The target is an SRPBCC family protein from Streptosporangiaceae.

Target sequence: METLTVAVDAQASPERVFAVLTDWPRQQEWMLLTRAWVVAGDGHSRGSRLAAATGVGPLSFVDTMDVTGWRPPHEVEVRHTGRVVRGVGRFHVLPRPDGGSRIVWEENLHVPLGLAGRIGWRVAGPVSAVFLRVSLRRLAALALRA

Starting minibinder sequence: GDDLLALFAGGGFGFPAVLLRFAAKFAEGADDLDEIEKVARELFDKFEKAFDKILDNPEEKKEVAKELRAIKKEFLDDLEELKEEEAQ

Here is the predicted structure of the unmutated complex.
Amino acid sequence: METLTVAVDAQASPERVFAVLTDWPRQQEWMLLTRAWVVAGDGHSRGSRLAAATGVGPLSFVDTMDVTGWRPPHEVEVRHTGRVVRGVGRFHVLPRPDGGSRIVWEENLHVPLGLAGRIGWRVAGPVSAVFLRVSLRRLAALALRA
Amino acid sequence: GDDLLALFAGGGFGFPAVLLRFAAKFAEGADDLDEIEKVARELFDKFEKAFDKILDNPEEKKEVAKELRAIKKEFLDDLEELKEEEAQ
């Protein structure tokens, strides 16, 4: 199992960040190349199911996940339920003394073992971290304007 | 095709699918470190081009390119050490 963790600071309060973060249809405004929507439940409680499509037009890939943790305004946890993607994703929205937030995105993913899998992760892990960090900066900016 | 934007189709929460596609590519050449280097260099070039296309802020493009080049250098340095160990 491999861990990706990225973090950014935001000027917006935890309540504002969490509201934008968990307004799943708005995900396309901050997450690169991604749309998200609610498949089952209200989207704002444990047991809700979400889907996200990432890509360009017909070259989109859909992933599914269950909401397994819901603690507003500070934490949402999902479990990836797709055939290919397995693991747990977490967002933490931590208050800062100045009234802003620190947004931490953690992914704990199952990566195939073996030399080829470790070599592939040696490249794809850091590149994924860049992708996620850019997305978090956009979330931080969006939350301030919202 | 070989368009890296198609590989990015699994980005966001779907990004781990891209990782598995990379693992399959490396597995095809896993017993040849020179082939692994060739594939890696091609993939890093494609990553730089893909980010350049999806970003629009010039400072953001510059920072991402710098980060990607650092990742590439670290990987290639590690790979070179492995080649030297195999040559003993």
């Amino acid at each position: 199992m491999e861990t990706l963790t990225v973090a950014v600071d935001a000027q917006a309060s935890p309540e504002r960040v969490f509201a934008v973060l968990t307004d799943w249809p708005r995900q396309q405004e901050w997450m690169l190349l991604t749309r998200a929507w609610v498949v089952a439940g209200d989207g704002h409680s444990r047991g809700s199911r979400l889907a996200a499509a990432t890509g360009v037009g017909p070259l989109s890939f859909v992933d599914t996940m269950d909401v397994t943790g819901w603690r507003p305004p500070h934490e949402v946890e999902v479990r990836h339920t797709g055939r290919v993607v397995r693991g747990v994703g977490r967002f933490h929205v931590l208050p800062r003394p100045d009234g802003g937030s620190r947004i931490v995105w953690e992914e704990n993913l199952h990566v195939p073992l073996g030399l080829a899998g470790r070599i592939g992760w040696r490249v794809a892990g850091p590149v994924s971290a860049v992708f996620l960090r850019v997305s978090l900066r956009r979330l931080a900016a969006l939350a301030l304007r919202a | 095709g070989d368009d890296l934007l198609a590989l990015f189709a699994g980005g966001g929460f779907g990004f781990p699918a891209v990782l598995l596609r990379f693992a399959a590519k490396f597995a095809e050449g896993a017993d040849d470190l020179d082939e692994i280097e060739k594939v890696a260099r091609e993939l890093f070039d494609k990553f730089e081009k893909a980010f350049d296309k999806i970003l629009d802020n010039p400072e953001e493009k510059k920072e991402v390119a710098k980060e990607l080049r650092a990742i590439k250098k670290e990987f290639l340095d590690d790979l070179e050490e492995l080649k030297e160990e195999e040559a003993q």

Every structure and binding effect described here is a computed prediction, not an experimental finding.

The first trial is A17G, in the binder's second helix, where alanine rests against target F61. True or false: this replacement costs some binding.

Prediction: false; binding is about the same. Glycine only grazes target V85, so the methyl group seems to contribute little. The starting design remains the baseline.

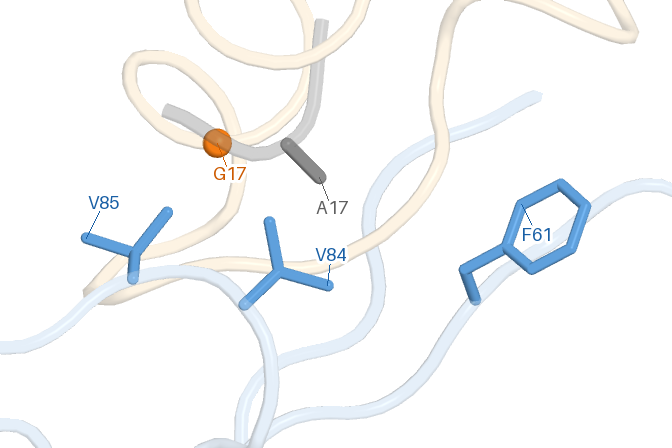
A17G near target F61, V84 and V85, with the old side chain gray, the new one orange and target residues blue. Only one of the repeated predictions is pictured each time, with dashes for its possible hydrogen bonds; the discussion ignores those that don't recur across predictions.

In the same helix, G12L replaces a glycine that brushes target M31, T34 and T54. Would this variant bind better or worse than the baseline?

Prediction: better, and G12L joins the baseline. Leucine finds no lasting partner, but the binder shifts, bringing its L20 against target G120 and W121. The benefit may therefore be indirect.

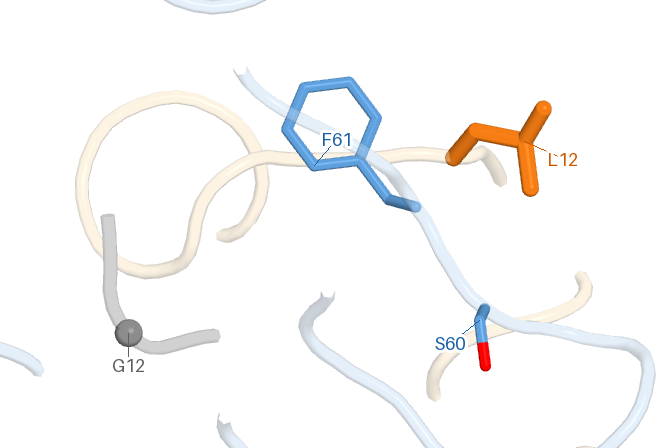
G12L near target S60 and F61.

Now take L43Y in helix 3 with E67D and I71A in helix 4. The old residues touch target V123, R133 and P126, respectively. Would the binder lose grip?

Prediction: yes, it loosens greatly. Aspartate pairs with target R133 and R137, but tyrosine loses V123 and alanine hardly reaches P126. Lost hydrophobic packing may outweigh the charge pairing.

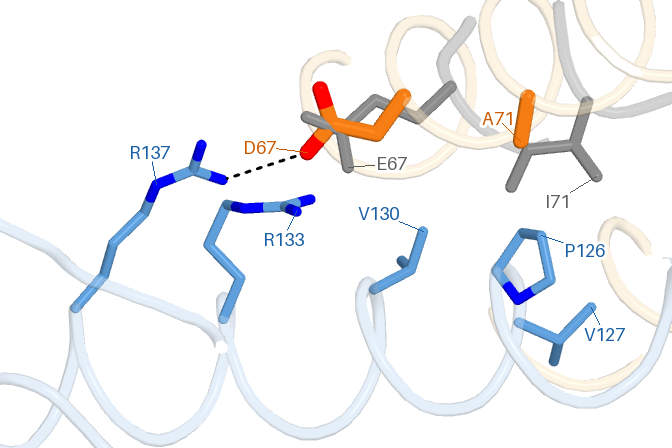
E67D and I71A near target P126, R133 and R137.

Consider F13M, R21W and A30Y. Binder F13 has no stable partner, while R21 and A30 skim target V84 and L115. True or false: these replacements cost binding.

Prediction: true, by a wide margin. Methionine reaches target V78, H80, G89 and E107, while neither new aromatic engages the target. The contacts do not explain the loss.

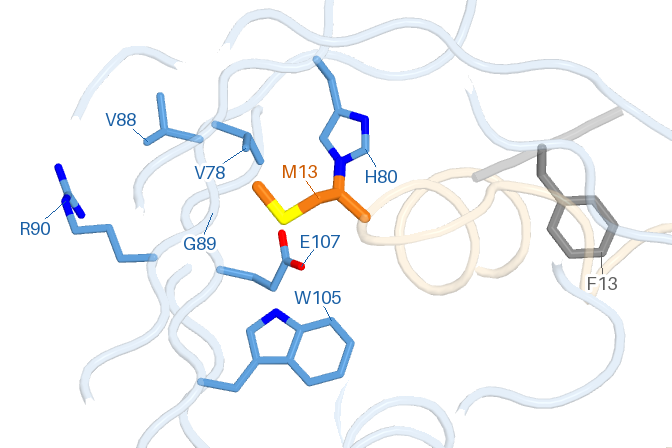
F13M near target V78, H80, G89 and E107.

G11F, P16A and L20E all alter helix 2. Glycine has no lasting contact, proline touches target L4, S128 and L132, and leucine touches target V111, P112, G120 and W121. Better or worse than the baseline?

Prediction: far better, and all three are carried forward. The binder sits differently, with F11 against target S128 and F131, A16 grazing target V84, and E20 free. Burying an aromatic ring and relieving the helix of proline could both help, but neither effect is isolated.

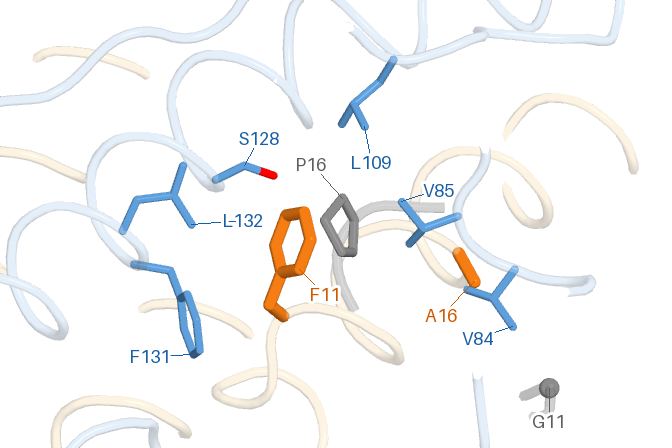
G11F and P16A near target V84, S128, F131 and L132.

Next come F8L, F13L and F26Q. Binder F8 has no firm contact, F13 meets target F61, and F26 covers target L115, A116 and I119. Would the grip loosen?

Prediction: yes, sharply. L8 skims the target and L13 keeps target F61, but polar Q26 leaves its hydrophobic patch, a plausible cause. The binder's first helix also slips off target G55 and V56.

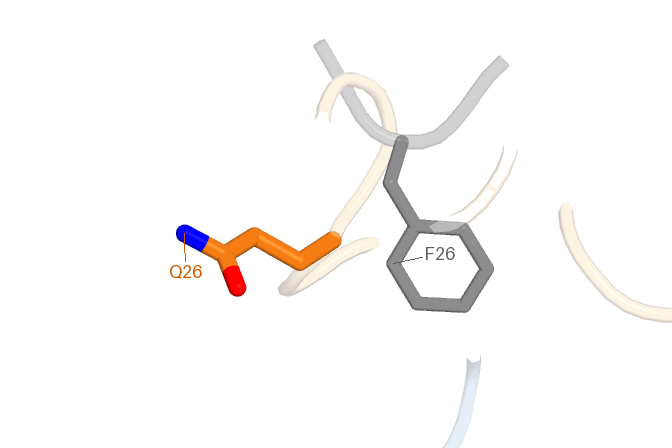
F26Q, with no target residue close enough to be drawn.

I36V, L55W and F75W change residues touching target I119, L32 and the R122–V123 pair, respectively. True or false: binding suffers.

Prediction: true, severely. The binder reorients, V36 loses its contact, W55 moves to target V134, and W75 hydrogen-bonds to the backbone of target I119. Resizing these side chains may spoil the fit despite the added bond.

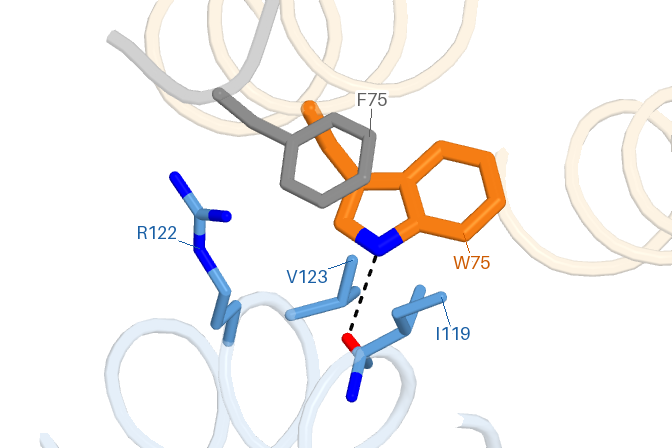
F75W near target I119, R122 and V123.

F51E replaces a helix 3 ring lying against target L32 and F131. Does it bind better or worse?

Prediction: far worse. Glutamate keeps target F131 but loses L32, and helix 1 slips again. A charge is probably costly among these nonpolar neighbors.

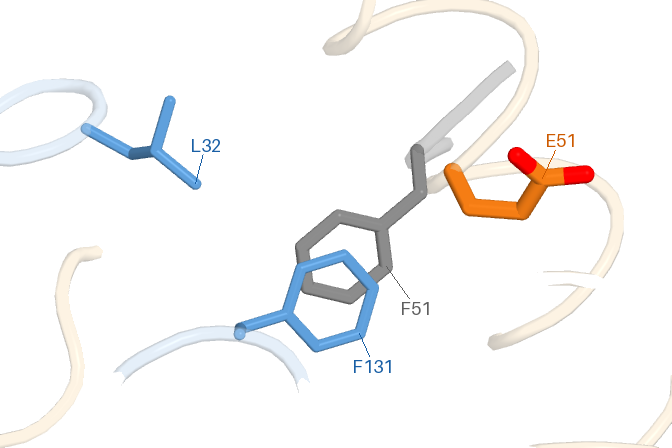
F51E near target L32 and F131.

In helix 4, E60L replaces a glutamate that forms a salt bridge with target R138. Would the binder lose grip?

Prediction: yes, much of it. Leucine settles against target V134, which apparently cannot make up for the charge pair. Helix 1 slips here too, though this happens with such varied replacements that it says little about any one.

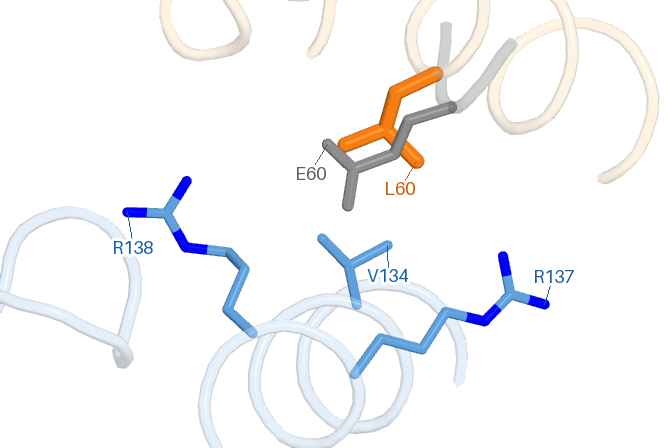
E60L near target V134, R137 and R138.

Take F11G, V18D and E42R. Binder F11 meets target S128 and F131, V18 meets target G120, V123 and A124, and E42 has no partner. True or false: binding drops.

Prediction: true, steeply. Glycine only brushes target T54, and neither charged newcomer holds a contact. Stripping two hydrophobic side chains from the interface is the likely reason.

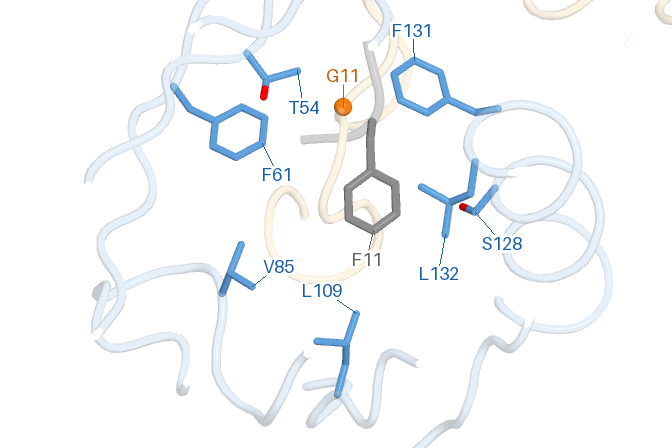
F11G near target T54, S128 and F131.

What about A9M, F22K and E63Q? Alanine skims target L32, L33 and F131, phenylalanine covers target I119, G120 and V123, and glutamate pairs with target R137. Better or worse?

Prediction: much worse. Methionine finds target V85, but lysine disengages and glutamine scarcely touches target R137. Both the missing ring and the missing salt bridge could matter.

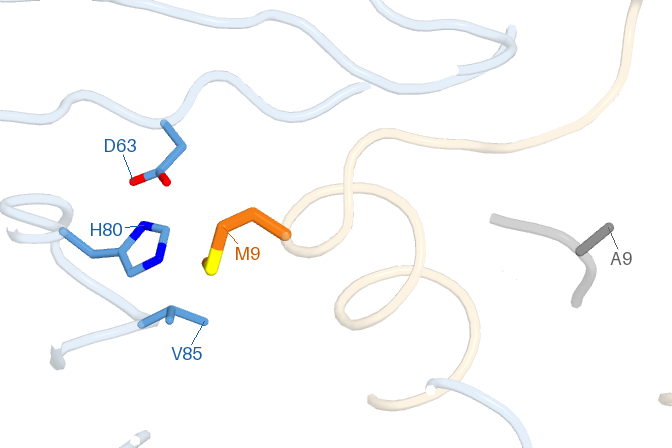
A9M near target D63, H80 and V85.

F13V on its own replaces the helix 2 ring that meets target F61. Would the grip loosen?

Prediction: yes, plainly though not drastically. Valine touches target T54 instead. It is probably too short to reach F61, and its branched shape is less suited to a helix.

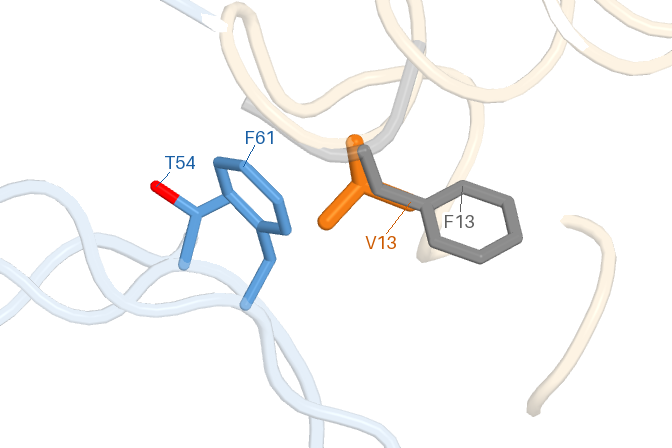
F13V near target T54 and F61.

Now try G10S, E63Y and D78G. The loop glycine lightly touches target L32, L33, T54 and F131, while the acids pair with target R137 and R122, respectively. True or false: this costs binding.

Prediction: true, a great deal. Tyrosine lies against target V134 and R137, while serine and the new glycine hold nothing. Losing both salt bridges may be responsible, though the loop change could contribute.

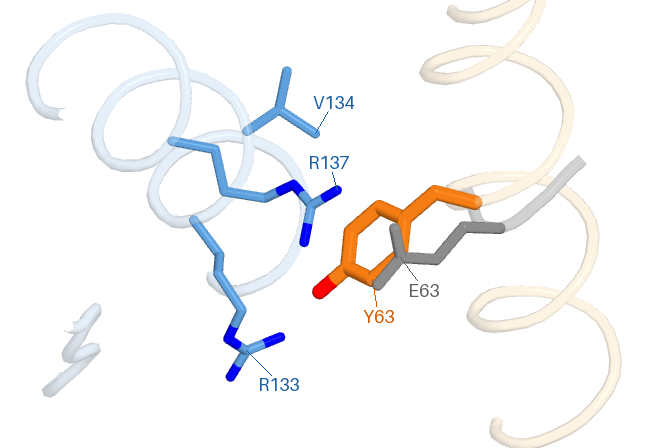
E63Y near target R133, V134 and R137.

E67N replaces a glutamate that leans on target V130 and pairs with target R133. Is it better or worse than the baseline?

Prediction: far worse. Asparagine keeps V130 but forms no salt bridge, suggesting that the charge matters. Aspartate kept that bridge earlier, although its companion replacements obscure its own effect.

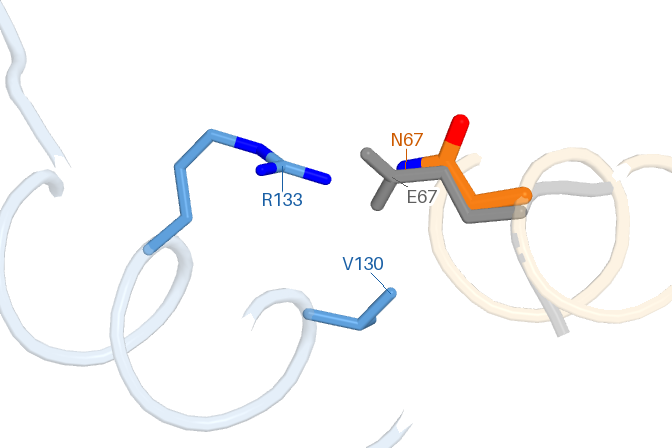
E67N near target V130 and R133.

Consider G10L, F11L and F22V. Glycine brushes the target around L32, binder F11 meets target S128 and F131, and binder F22 spans target I119, G120 and V123. Would the binder lose grip?

Prediction: yes, heavily. L10 reaches target F61 and L11 keeps the ring's partners, but V22 retains only target G120. Smaller side chains may cover too little, or the loop may need glycine's flexibility.

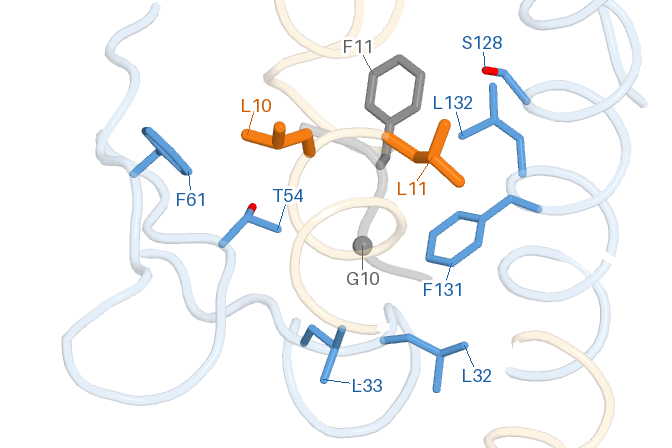
F11L and G10L near target F61, S128 and F131.

F11Y, F44I and L55A replace residues touching the target's S128–F131 patch, V123 and L32, respectively. True or false: binding weakens.

Prediction: true, greatly. Tyrosine moves toward target M31, L32, T54 and L132 while keeping F131, isoleucine keeps target V123, and alanine gives up L32. The smaller side chains or the added hydroxyl may unsettle the fit.

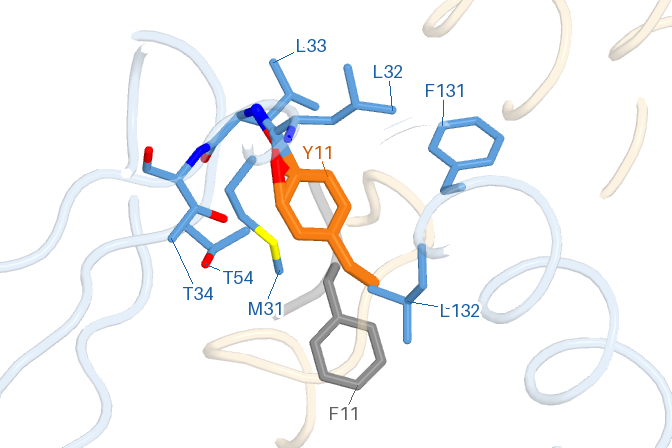
F11Y near target M31, L32, T54, F131 and L132.

Take V18I, F22H and F51Y. Binder V18 and F22 share target G120 and V123, and binder F51 touches target L32 and F131. Better or worse?

Prediction: much worse. Tyrosine hydrogen-bonds to the backbone of target V127 and F131 but leaves L32, while isoleucine and histidine disengage. The new bonds seem not to repay the lost packing.

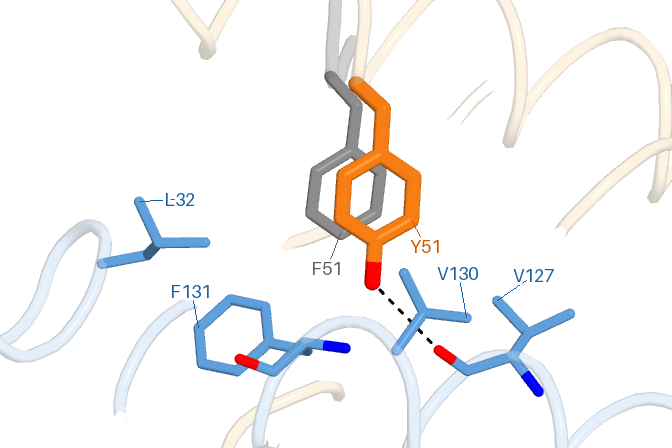
F51Y near target L32, V127, V130 and F131.

L4F, A6E and L7F alter helix 1. Both leucines touch target L59, binder L7 also meets target T54, G55 and V56, and alanine skims target L33. Would the grip loosen?

Prediction: yes, markedly. None of the new residues holds a contact, and binder L12 loses target D63 and V85. The rings may be too bulky for this surface.

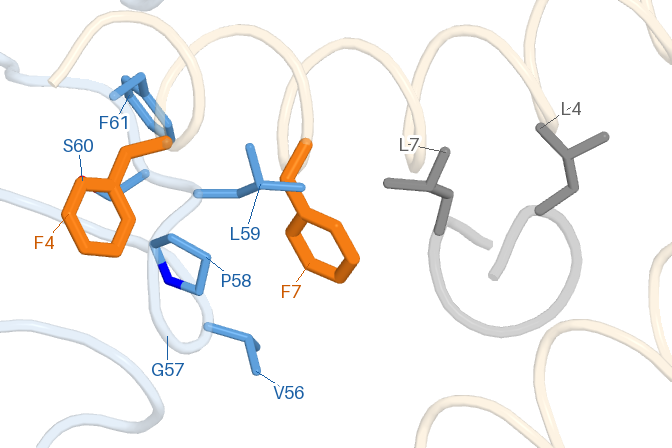
L7F and L4F near target V56, L59 and F61.

E60F, E63I and E67P replace glutamates paired with target R138, R137 and R133, respectively. True or false: this costs binding.

Prediction: true, by a wide margin. No reliable bound arrangement emerges, so the new contacts are unknown. The acids are gone and proline may disrupt helix 4, either of which could explain it.

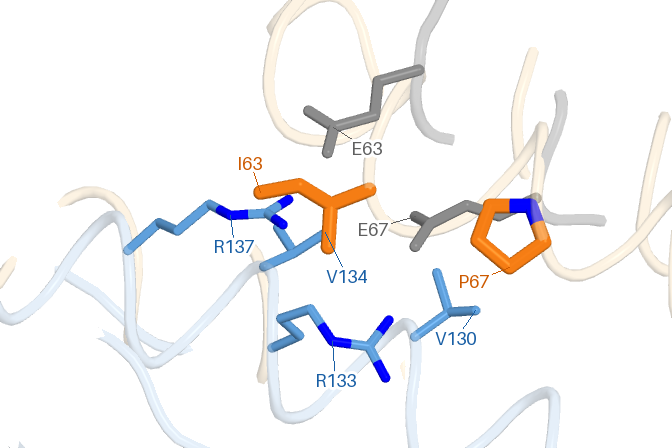
E67P and E63I laid onto the baseline's position, near target R133, R137 and R138.

The best design combines G12L with G11F, P16A and L20E. It is predicted to bind far better than the start, with a confidently modelled interface.

Final sequence: GDDLLALFAGFLFGFAAVLERFAAKFAEGADDLDEIEKVARELFDKFEKAFDKILDNPEEKKEVAKELRAIKKEFLDDLEELKEEEAQ

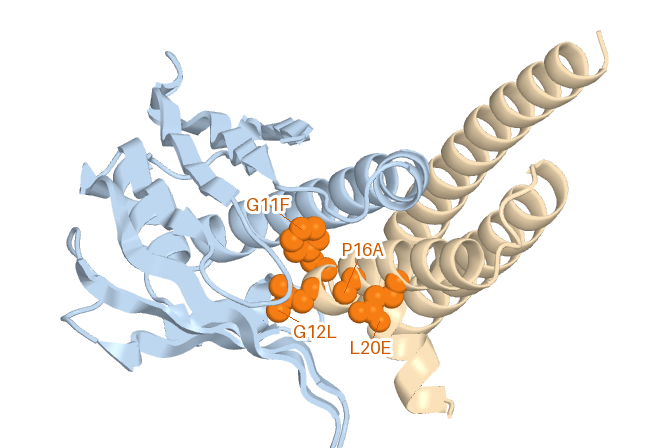
The final complex, with the target pale blue, the binder pale orange and side chains that differ from the start as orange spheres.

What does this target want? The predictions favor broad hydrophobic coverage of its helical surface from L115 to F131. The binder supplies it through phenylalanines at 11, 15, 22, 26, 44, 47, 51 and 75, supported by V18, L19, I36 and I71. Its L4, L7, L12 and F13 cover the target's strands, and its I54 and L55 meet the target's L32 loop.

They also favor acids at binder positions 60, 63, 67 and 78, facing target R138, R137, R133 and R122. Single replacements support F13, F51, E60 and E67 most directly, while the other preferences rest on grouped changes or modelled contacts. The predictions argue against putting charge into hydrophobic patches, neutralizing those acids, shrinking the contacting rings or enlarging the helix 1 leucines, even when the replacement offers a new contact.